# Reading a Minibinder Interface: Mutations Against a DUF4326 Domain-Containing Protein

The target is a DUF4326 domain-containing protein, and the sequence here may be only one domain of it. The binder is a minibinder of 86 residues. The structures and the binding outcomes below are all computed estimates from predicted interfaces; nothing has been measured.

Target sequence: MCYVVNKYKTEFDVDIQRGTIWGNPHKDGTRTENIERFKNHLKDEIRRGNITREMLLSLHGKRLGCTCSPLPCHGDIIAVLVNKLAGTHTELDI

Starting design: DEKELKEVMSNTKFRLRVRQILVNYLGLKNLNEFVFDYLVYRFYLLFKYFEKKYPGLSEDEIFKKLAEEFKNGEFAFIVKMLLKSQ

Here is the predicted structure of the unmutated complex.
């Protein structure tokens, strides 16, 4: 299973903070507003071909490093999408 | 850490309690299994957090606090967001 960890408290495999391709560019709103905006951002990046099925599947079984855990973050959206893709072998449709 | 996570994710009693909270207390129906599995992980994280924050609480009291967090607050939002992704 792909899942989010706090990068300062737990070993991680992939950094998902701002500045990476997995980063949430939205910082101006509340936590929930920024996560919602990230879902739309991720959808757009997939449509543009900037984030591919292979890139998402490469995260399968990996720990995503973020500073927000245990609070909700954009990494939760990524992790569930990756787990669904790996578990179903379906076409990428977010 | 990884060993403990595997034990929690395969713990039938813990998974049942999480499902009971999501379905019976929160009224969530037709949960996707990947969303449910991820929410078991999130319940585990919060359970460990509340154990440290409230060392005098019983297991049942901690689960009541977890149910409140997932009913009202930021975790209720993430549940709704994950369900929309199904």
């Amino acid at each position: 299973m792909c899942y989010v960890v706090n990068k300062y408290k737990t070993e991680f495999d992939v950094d998902i903070q701002r500045g990476t391709i997995w980063g949430n560019p939205h910082k101006d709103g509340t936590r929930t507003e920024n996560i919602e905006r990230f879902k739309n951002h991720l959808k757009d990046e997939i449509r543009r071909g900037n984030i591919t099925r292979e890139m998402l599947l490469s995260l399968h079984g990996k720990r995503l490093g973020c500073t927000c855990s245990p609070l909700p973050c954009h990494g939760d959206i990524i992790a569930v999408l990756v787990n669904k893709l790996a578990g179903t072998h379906t076409e990428l449709d977010i | 850490d990884e060993k403990e996570l595997k034990e929690v994710m395969s713990n039938t009693k813990f998974r049942l309690r999480v499902r009971q909270i999501l379905v019976n207390y929160l009224g969530l129906k037709n949960l996707n299994e990947f969303v449910f599995d991820y929410l078991v992980y999130r319940f585990y994280l919060l359970f460990k957090y509340f154990e440290k924050k409230y060392p005098g609480l019983s297991e049942d009291e901690i689960f009541k606090k977890l149910a409140e967090e997932f009913k009202n607050g930021e975790f209720a939002f993430i549940v709704k967001m994950l369900l929309k992704s199904q």

The starting design meets the target through three of its helices. Helix 3 lies centrally. Its Tyr38 packs on the target's Tyr3, Asp76, Ala79 and Val80 and hydrogen-bonds to Asp76, while Tyr41 packs on Met1 and Tyr3 and hydrogen-bonds to the backbone of Val4. Arg42 forms a salt bridge with Asp76 and hydrogen bonds to the backbone of Pro70 and Leu71. Further along, Phe34 reaches the end of a target helix around Asn83 to Thr88.

Helix 5 runs along a second patch, where Phe75, Phe77, Ile78, Met81 and Leu82 cover mostly greasy target residues, including Ile35, Leu71, Pro72 and Val80. Helix 1 adds smaller contacts through Leu5 and Met9. Each trial below changes the best design so far, called the reference, and is compared with it.

## 1. Glu74 to Leu

The mutation is Glu74 to Leu, in the loop just before helix 5. In the reference, Glu74 packs on the target's Arg31 and Pro72 and forms a salt bridge with Arg31. Leucine is similar in size but carries no charge.

Scored computationally, the Glu74 to Leu variant gets a predicted verdict of inconsequential, and the reference stays as it was. Leu74 only grazes the target's Leu71 and Pro72, the salt bridge is gone, and the binder's Phe75 no longer packs on Leu71. The likely inference is that this salt bridge adds little to the predicted binding here.

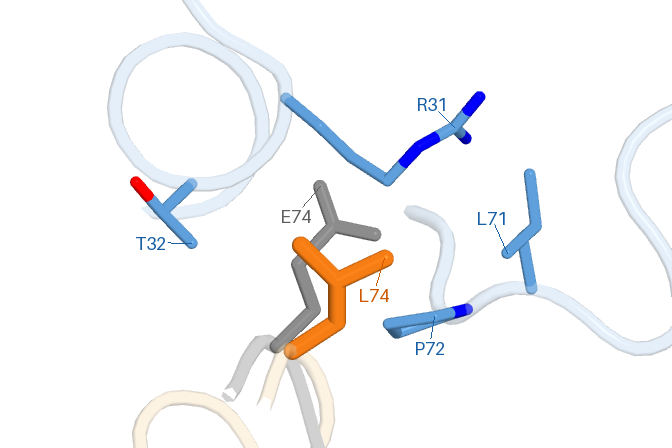
Close-up of Glu74 to Leu, with the old side chain in gray, the new one in orange and the target's Arg31, Thr32, Leu71 and Pro72 in blue. Throughout, dashed lines are the polar contacts of just the one model drawn; the discussion ignores those that don't recur across predictions.

## 2. Phe34 to Tyr

The mutation is Phe34 to Tyr, on helix 3. Phe34 packs on the target's Asn83, Lys84, Gly87 and Thr88, a patch with polar as well as apolar surface. Tyrosine keeps the ring and adds a hydroxyl.

Following Phe34 to Tyr, this binder is predicted to bind the target more strongly, so the variant becomes the new reference. Tyr34 packs on Val80, Asn83, Lys84 and Thr88, giving up Gly87, while the binder's Leu82 loses its packing on Ile77. No new hydrogen bond appears, so the contacts explain the gain only in part; perhaps the more polar ring simply suits this mixed patch better.

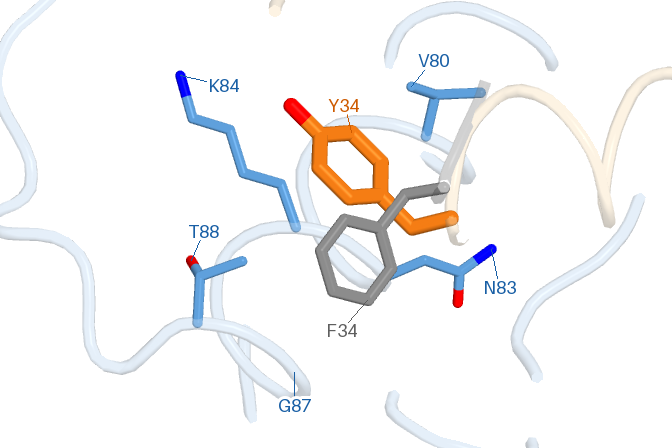
Close-up of Phe34 to Tyr, with the target's Val80, Asn83, Lys84, Gly87 and Thr88.

## 3. Phe75 to Leu

The mutation is Phe75 to Leu, near the start of helix 5. Phe75 lays its aromatic ring against the target's Leu71 and Pro72. Leucine is still greasy, but smaller and without a ring.

With Phe75 to Leu, the binder is expected to bind less tightly, and the reference is kept. Leu75 makes only slight contact with Pro72, and the binder's Tyr49 stops packing on Pro70. The smaller side chain probably covers too little of this apolar loop.

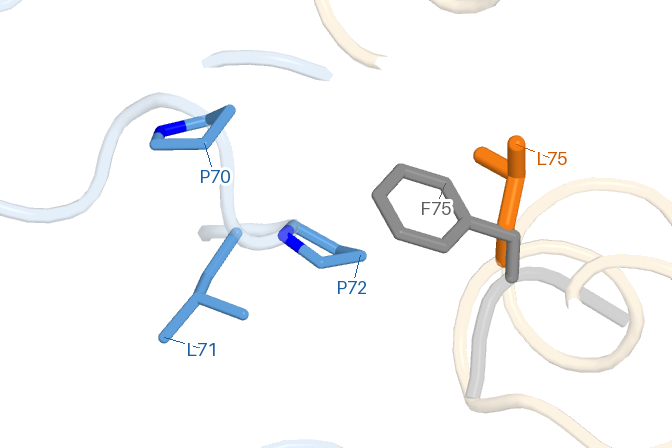
Close-up of Phe75 to Leu, with the target's Pro70, Leu71 and Pro72.

## 4. Tyr41 to Leu

The mutation is Tyr41 to Leu, in the middle of helix 3. Tyr41 packs on the target's Met1 and Tyr3, and its side chain hydrogen-bonds to the backbone of Val4. Leucine can pack but cannot make that bond.

Under Tyr41 to Leu, the interface with the target is predicted to become much weaker, so the reference does not change. Leu41 still packs on Met1 and Tyr3, but the bond to Val4 is lost, as is a hydrogen bond from the backbone of the binder's Met81 to the target's Lys39. Since the packing partners are unchanged, the missing hydrogen bond is a plausible part of the cost.

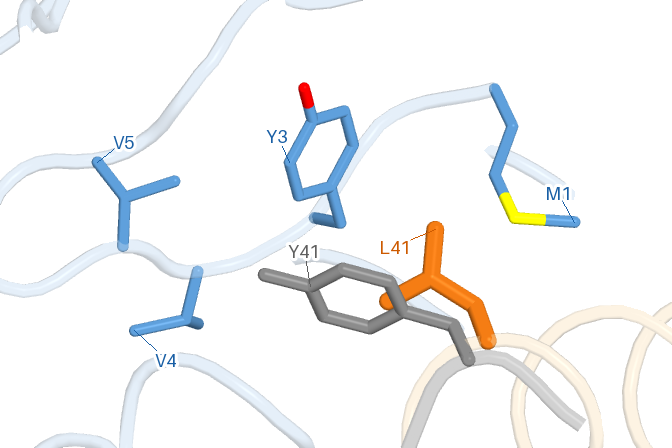
Close-up of Tyr41 to Leu, with the target's Met1, Tyr3, Val4 and Val5.

## 5. Tyr38 to Asn with Leu82 to Phe

Two mutations come together: Tyr38 to Asn on helix 3 and Leu82 to Phe on helix 5. Tyr38 packs on the target's Tyr3, Asp76, Ala79 and Val80 and hydrogen-bonds to Asp76. Leu82 packs on Val80. One change removes a ring and the other adds one.

So, the double variant versus the reference: the variant is predicted to bind far more weakly, and the reference stands. Asn38 keeps the hydrogen bond to Asp76 but packs only on Val80, while Phe82 packs on Asp76, Ile77 and Val80. Elsewhere, Tyr41 loses Met1 and Arg42 loses its bond to the backbone of Pro70. Lost packing at position 38 is a reasonable suspect, though this pair cannot separate the two mutations.

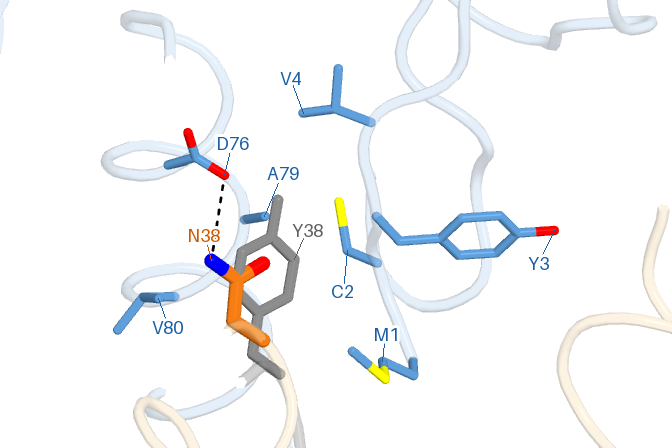
Close-up of Tyr38 to Asn, with the target's Met1, Cys2, Tyr3, Val4, Asp76, Ala79 and Val80.

## 6. Val35 to Tyr

The mutation is Val35 to Tyr, on helix 3 beside Tyr34. Val35 is a small side chain that just reaches the target's Val80. Tyrosine is much larger and could touch more.

Scored computationally, the Val35 to Tyr variant gets a predicted verdict of detrimental, and the reference is retained. Tyr35 does pack on the target's Lys84, but its neighbors shift: Tyr34 trades Val80 and Lys84 for Gly87, and Tyr38 gives up its packing on Asp76 while gaining Met1. The added bulk probably disturbs contacts that were already in place.

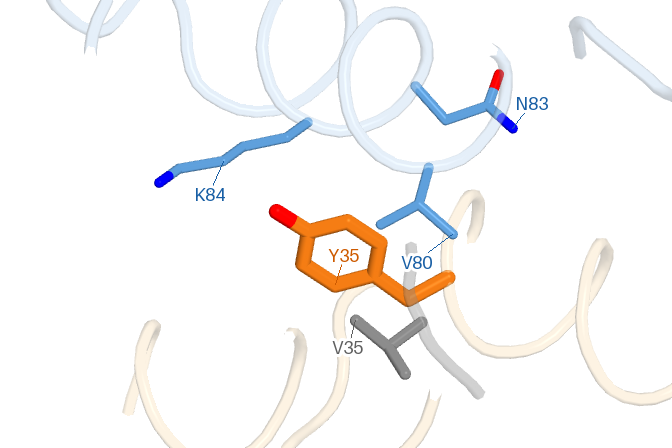
Close-up of Val35 to Tyr, with the target's Val80, Asn83 and Lys84.

## 7. Tyr38 to Leu

The mutation is Tyr38 to Leu, returning to the helix 3 position that packs on Tyr3, Asp76, Ala79 and Val80 and hydrogen-bonds to Asp76. Leucine offers greasy packing without a ring or a hydroxyl.

Following Tyr38 to Leu, this binder is predicted to bind the target much more weakly, and the reference remains in place. Leu38 packs on Met1, Ala79 and Val80, but contact with Tyr3 and Asp76 is gone, and so is the Met81 backbone bond to Lys39. Greasy contact alone does not seem to replace what tyrosine provides.

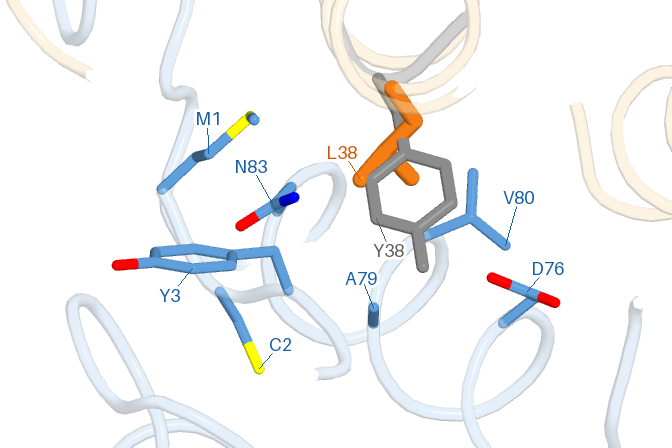
Close-up of Tyr38 to Leu, with the target's Met1, Cys2, Tyr3, Asp76, Ala79, Val80 and Asn83.

## 8. Lys84 to Arg

The mutation is Lys84 to Arg, near the end of the binder's helix 5. The binder's Lys84 makes only light contact with the target's Lys39. Arginine keeps the positive charge on a larger side chain.

With Lys84 to Arg, the binder is expected to bind just as tightly, and the reference is unchanged. Arg84 lightly touches Glu36 as well as Lys39. With the charge preserved and the contact still slight, a small effect is unsurprising.

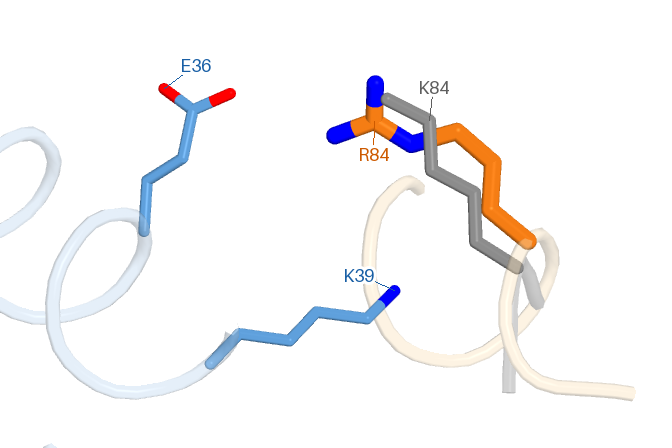
Close-up of Lys84 to Arg on the binder, with the target's Glu36 and Lys39.

## 9. Ile78 to Lys with Met81 to Arg

Two mutations are made on helix 5: Ile78 to Lys and Met81 to Arg. Ile78 packs on the target's Pro72 and Asp76. Met81 packs on Glu36 and Lys39, and its backbone hydrogen-bonds to Lys39. Both greasy side chains become long and positively charged.

Under this pair, the interface with the target is predicted to become much weaker, and the reference holds. The binder's placement shifts: Lys78 packs on Ile35, while Arg81 keeps no steady contact. The binder's Asn32 gains contacts near Asn83 to Gly87, but Tyr34 loses Val80 and Lys84, and Arg42 loses its bond to Leu71. Putting two charges into a largely greasy face probably carries a cost, though the share of each is unknown.

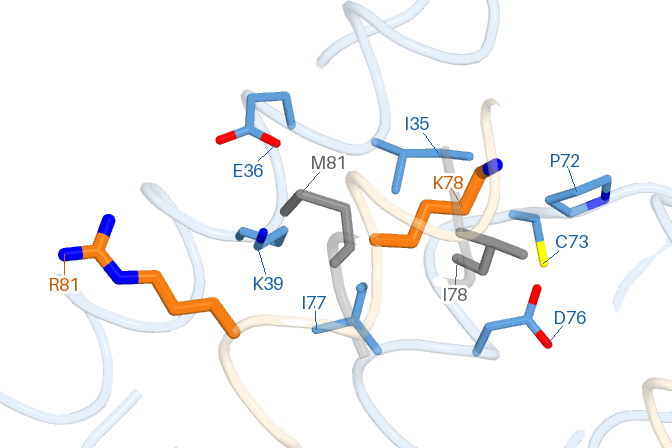
Close-up of Ile78 to Lys and Met81 to Arg, with the target's Ile35, Glu36, Lys39, Pro72, Cys73, Asp76 and Ile77.

## 10. Tyr38 to Phe

The mutation is Tyr38 to Phe, a narrow change at the position that packs on Tyr3, Asp76, Ala79 and Val80 and bonds to Asp76. The ring stays and only the hydroxyl goes.

So, the Tyr38 to Phe variant versus the reference: the variant is predicted to bind far more weakly, and the reference is kept. Phe38 still packs on Asp76, Ala79 and Val80, but loses Tyr3 and the hydrogen bond. The binder's Ile78 also moves from Asp76 to Ile35. The hydroxyl therefore appears to matter greatly, even with the ring present.

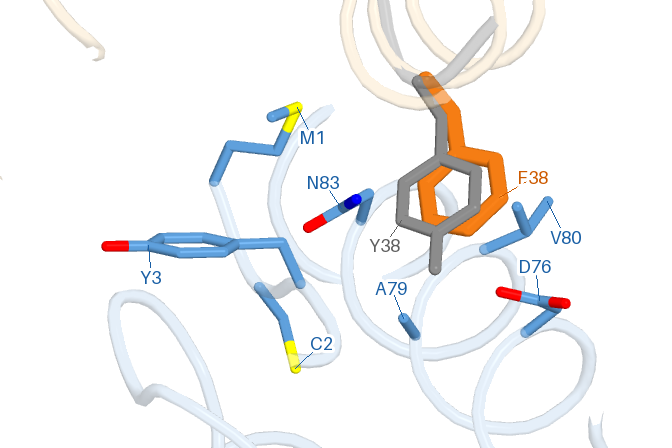
Close-up of Tyr38 to Phe, with the target's Met1, Cys2, Tyr3, Asp76, Ala79, Val80 and Asn83.

## 11. Tyr41 to Lys

The mutation is Tyr41 to Lys, at the helix 3 position that packs on Met1 and Tyr3 and bonds to the backbone of Val4. Lysine is long and charged, with no ring.

Scored computationally, the Tyr41 to Lys variant gets a predicted verdict of strongly detrimental, and the reference stays. Lys41 packs on Met1 and Tyr3 but does not bond to Val4. The binder's Glu2 gains a salt bridge with Arg63, while Met81 loses its packing on Glu36 and its backbone bond to Lys39. A charged chain seems a poor substitute for tyrosine here.

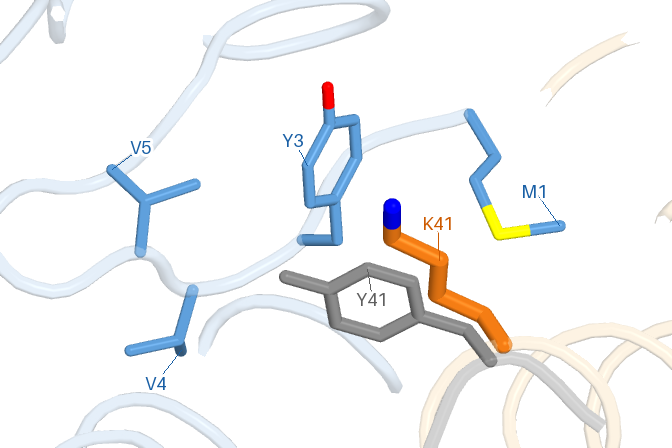
Close-up of Tyr41 to Lys, with the target's Met1, Tyr3 and Val4 and Val5.

## 12. Tyr41 to Phe with Glu74 to Leu

Two mutations are paired: Tyr41 to Phe on helix 3 and Glu74 to Leu in the loop before helix 5. Tyr41 has the packing and the Val4 bond already described; Glu74 has its salt bridge with Arg31.

Following this pair, the binder is predicted to bind the target more weakly, and the reference is not replaced. Phe41 still packs on Met1 and Tyr3 without the bond to Val4, and Leu74 packs on Leu71 without the salt bridge. Losing the Tyr41 hydroxyl is the likelier cause, because Glu74 to Leu alone made little difference in the starting design, but the pair does not prove it.

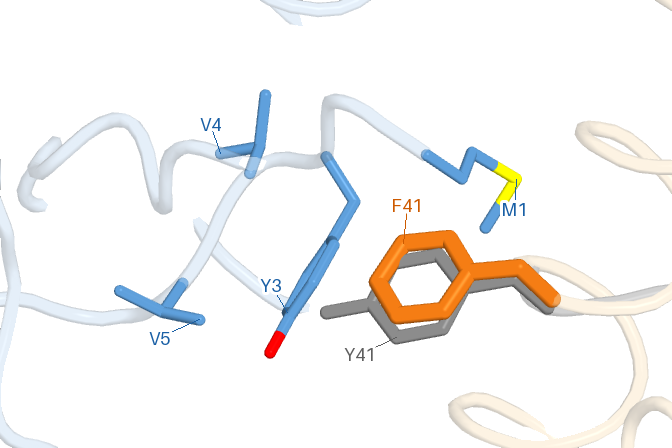
Close-up of Tyr41 to Phe, with the target's Met1, Tyr3, Val4 and Val5.

## 13. Arg42 to Leu with Ile78 to Met

Two mutations are combined: Arg42 to Leu on helix 3 and Ile78 to Met on helix 5. Arg42 forms a salt bridge with Asp76 and bonds to the backbone of Pro70 and Leu71. Ile78 packs on Pro72 and Asp76.

With this pair, the binder is expected to bind just as tightly, and the reference carries on. Leu42 only brushes Asp76, while Met78 packs on Ile35, Pro72 and Asp76. Tyr34 gains packing on Gly87 and a bond to its backbone, and Tyr38 gains a bond to the backbone of Val4. These gains may offset the lost polar contacts.

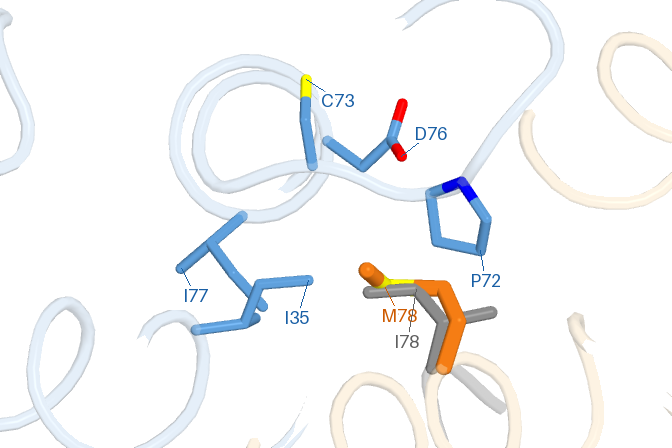
Close-up of Ile78 to Met, with the target's Ile35, Pro72, Cys73, Asp76 and Ile77.

## 14. Phe75 to Tyr

The mutation is Phe75 to Tyr, on helix 5, where the ring packs on Leu71 and Pro72. Tyrosine keeps that ring and adds a hydroxyl.

Under Phe75 to Tyr, the interface with the target is predicted to become neither stronger nor weaker, so the reference stays. Tyr75 keeps both packing partners and hydrogen-bonds to the backbone of Pro70, while Met81 loses its backbone bond to Lys39. Keeping the aromatic ring probably preserves most of what this position offers.

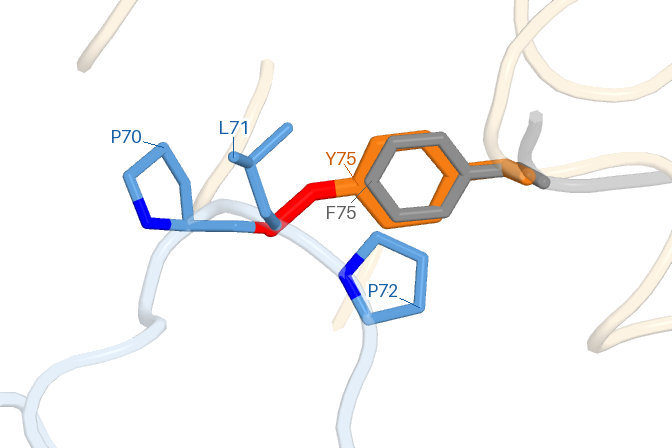
Close-up of Phe75 to Tyr, with the target's Pro70, Leu71 and Pro72.

## 15. Gln86 to Glu

The mutation is Gln86 to Glu, at the binder's last residue. Gln86 only skims the target's Lys84. Glutamate is similar in size but negatively charged.

So, the Gln86 to Glu variant versus the reference: they are predicted to bind the same, and the reference is kept. Glu86 has no steady contact. Elsewhere, Asn32 bonds to the backbone of Asn83 and packs on Gly87, and Tyr34 moves from Val80 and Lys84 to Met1, while Tyr38 loses packing on Asp76. A loose chain end probably has little influence.

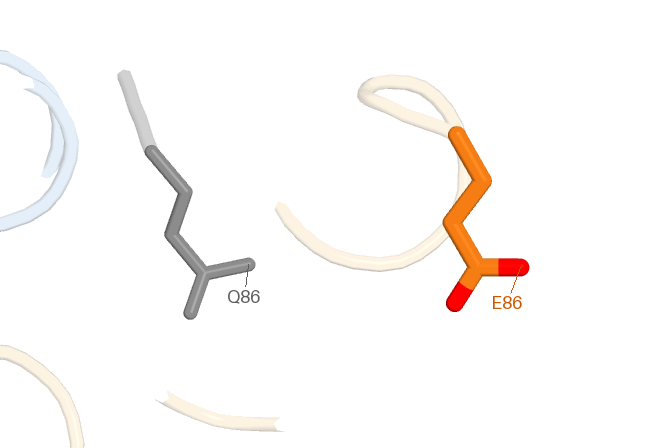
Close-up of Gln86 to Glu, with the old binder laid onto the new pose and no target residue close enough to be drawn.

## 16. Tyr44 to Asn with Lys80 to Asp

Two mutations come together: Tyr44 to Asn on helix 3 and Lys80 to Asp on helix 5. Neither old residue has a steady contact with the target. The first swaps a ring for a small polar group, and the second reverses a charge.

Scored computationally, this double variant gets a predicted verdict of beneficial, and it becomes the new reference. Neither new residue touches the target. Asn32 gains the contacts with Asn83 and Gly87, and Tyr34 gains Met1 but loses Val80 and Lys84; Met9 also leaves Met1. Much the same rearrangement came with no gain in trial 15, so the contacts do not explain this result, and neither mutation can be credited alone.

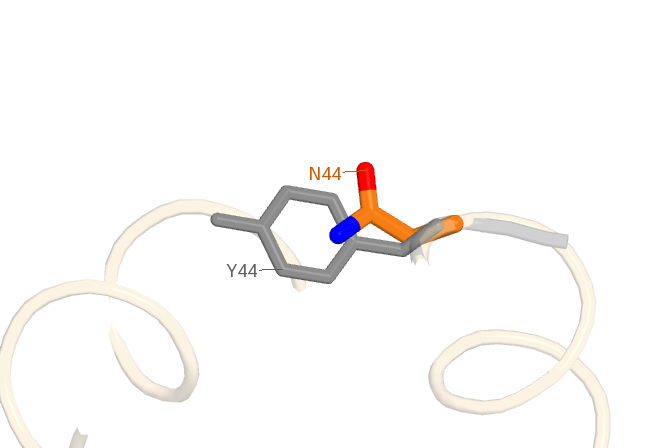
Close-up of Tyr44 to Asn, with no target residue close enough to be drawn.

## The final design

The last reference is the overall best. It carries Phe34 to Tyr, Tyr44 to Asn and Lys80 to Asp, and is predicted to bind far better than the starting design.

Final design: DEKELKEVMSNTKFRLRVRQILVNYLGLKNLNEYVFDYLVYRFNLLFKYFEKKYPGLSEDEIFKKLAEEFKNGEFAFIVDMLLKSQ

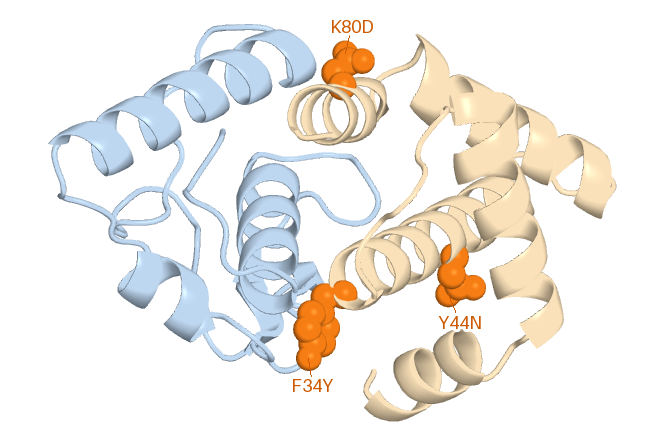
The whole final complex, with the target in pale blue, the binder in pale orange and the side chains that differ from the start as orange spheres.

## What this target wants from a binder

The predictions favor tyrosine at positions 38 and 41 of helix 3. At 38, Asn (tested with a partner mutation), Leu and Phe all fare far worse, which suggests that ring and hydroxyl are needed together beside Asp76, Ala79 and Val80. At 41, Leu and Lys fare far worse, and Phe fares worse in a pair; all three lose the bond to the Val4 backbone. Tyrosine is also favored over phenylalanine at 34, near Asn83 and Lys84.

On helix 5, position 75 favors an aromatic ring against Leu71 and Pro72: Phe and Tyr are equivalent, and Leu is weaker. Positions 78 and 81 appear to favor greasy side chains, since charging both is costly, though neither was tested alone. Position 35 favors small Val over bulky Tyr.

Other positions look tolerant. Glu74 can become Leu with little change, as can Lys84 to Arg and Gln86 to Glu. Arg42 may be replaceable, but only in company with Ile78 to Met. The gain from changing Tyr44 and Lys80 is a reminder that residues away from the target can matter in these predictions, for reasons the contacts do not show. Above all, avoid stripping the hydroxyls from Tyr38 and Tyr41, or placing charge in the greasy helix 5 face.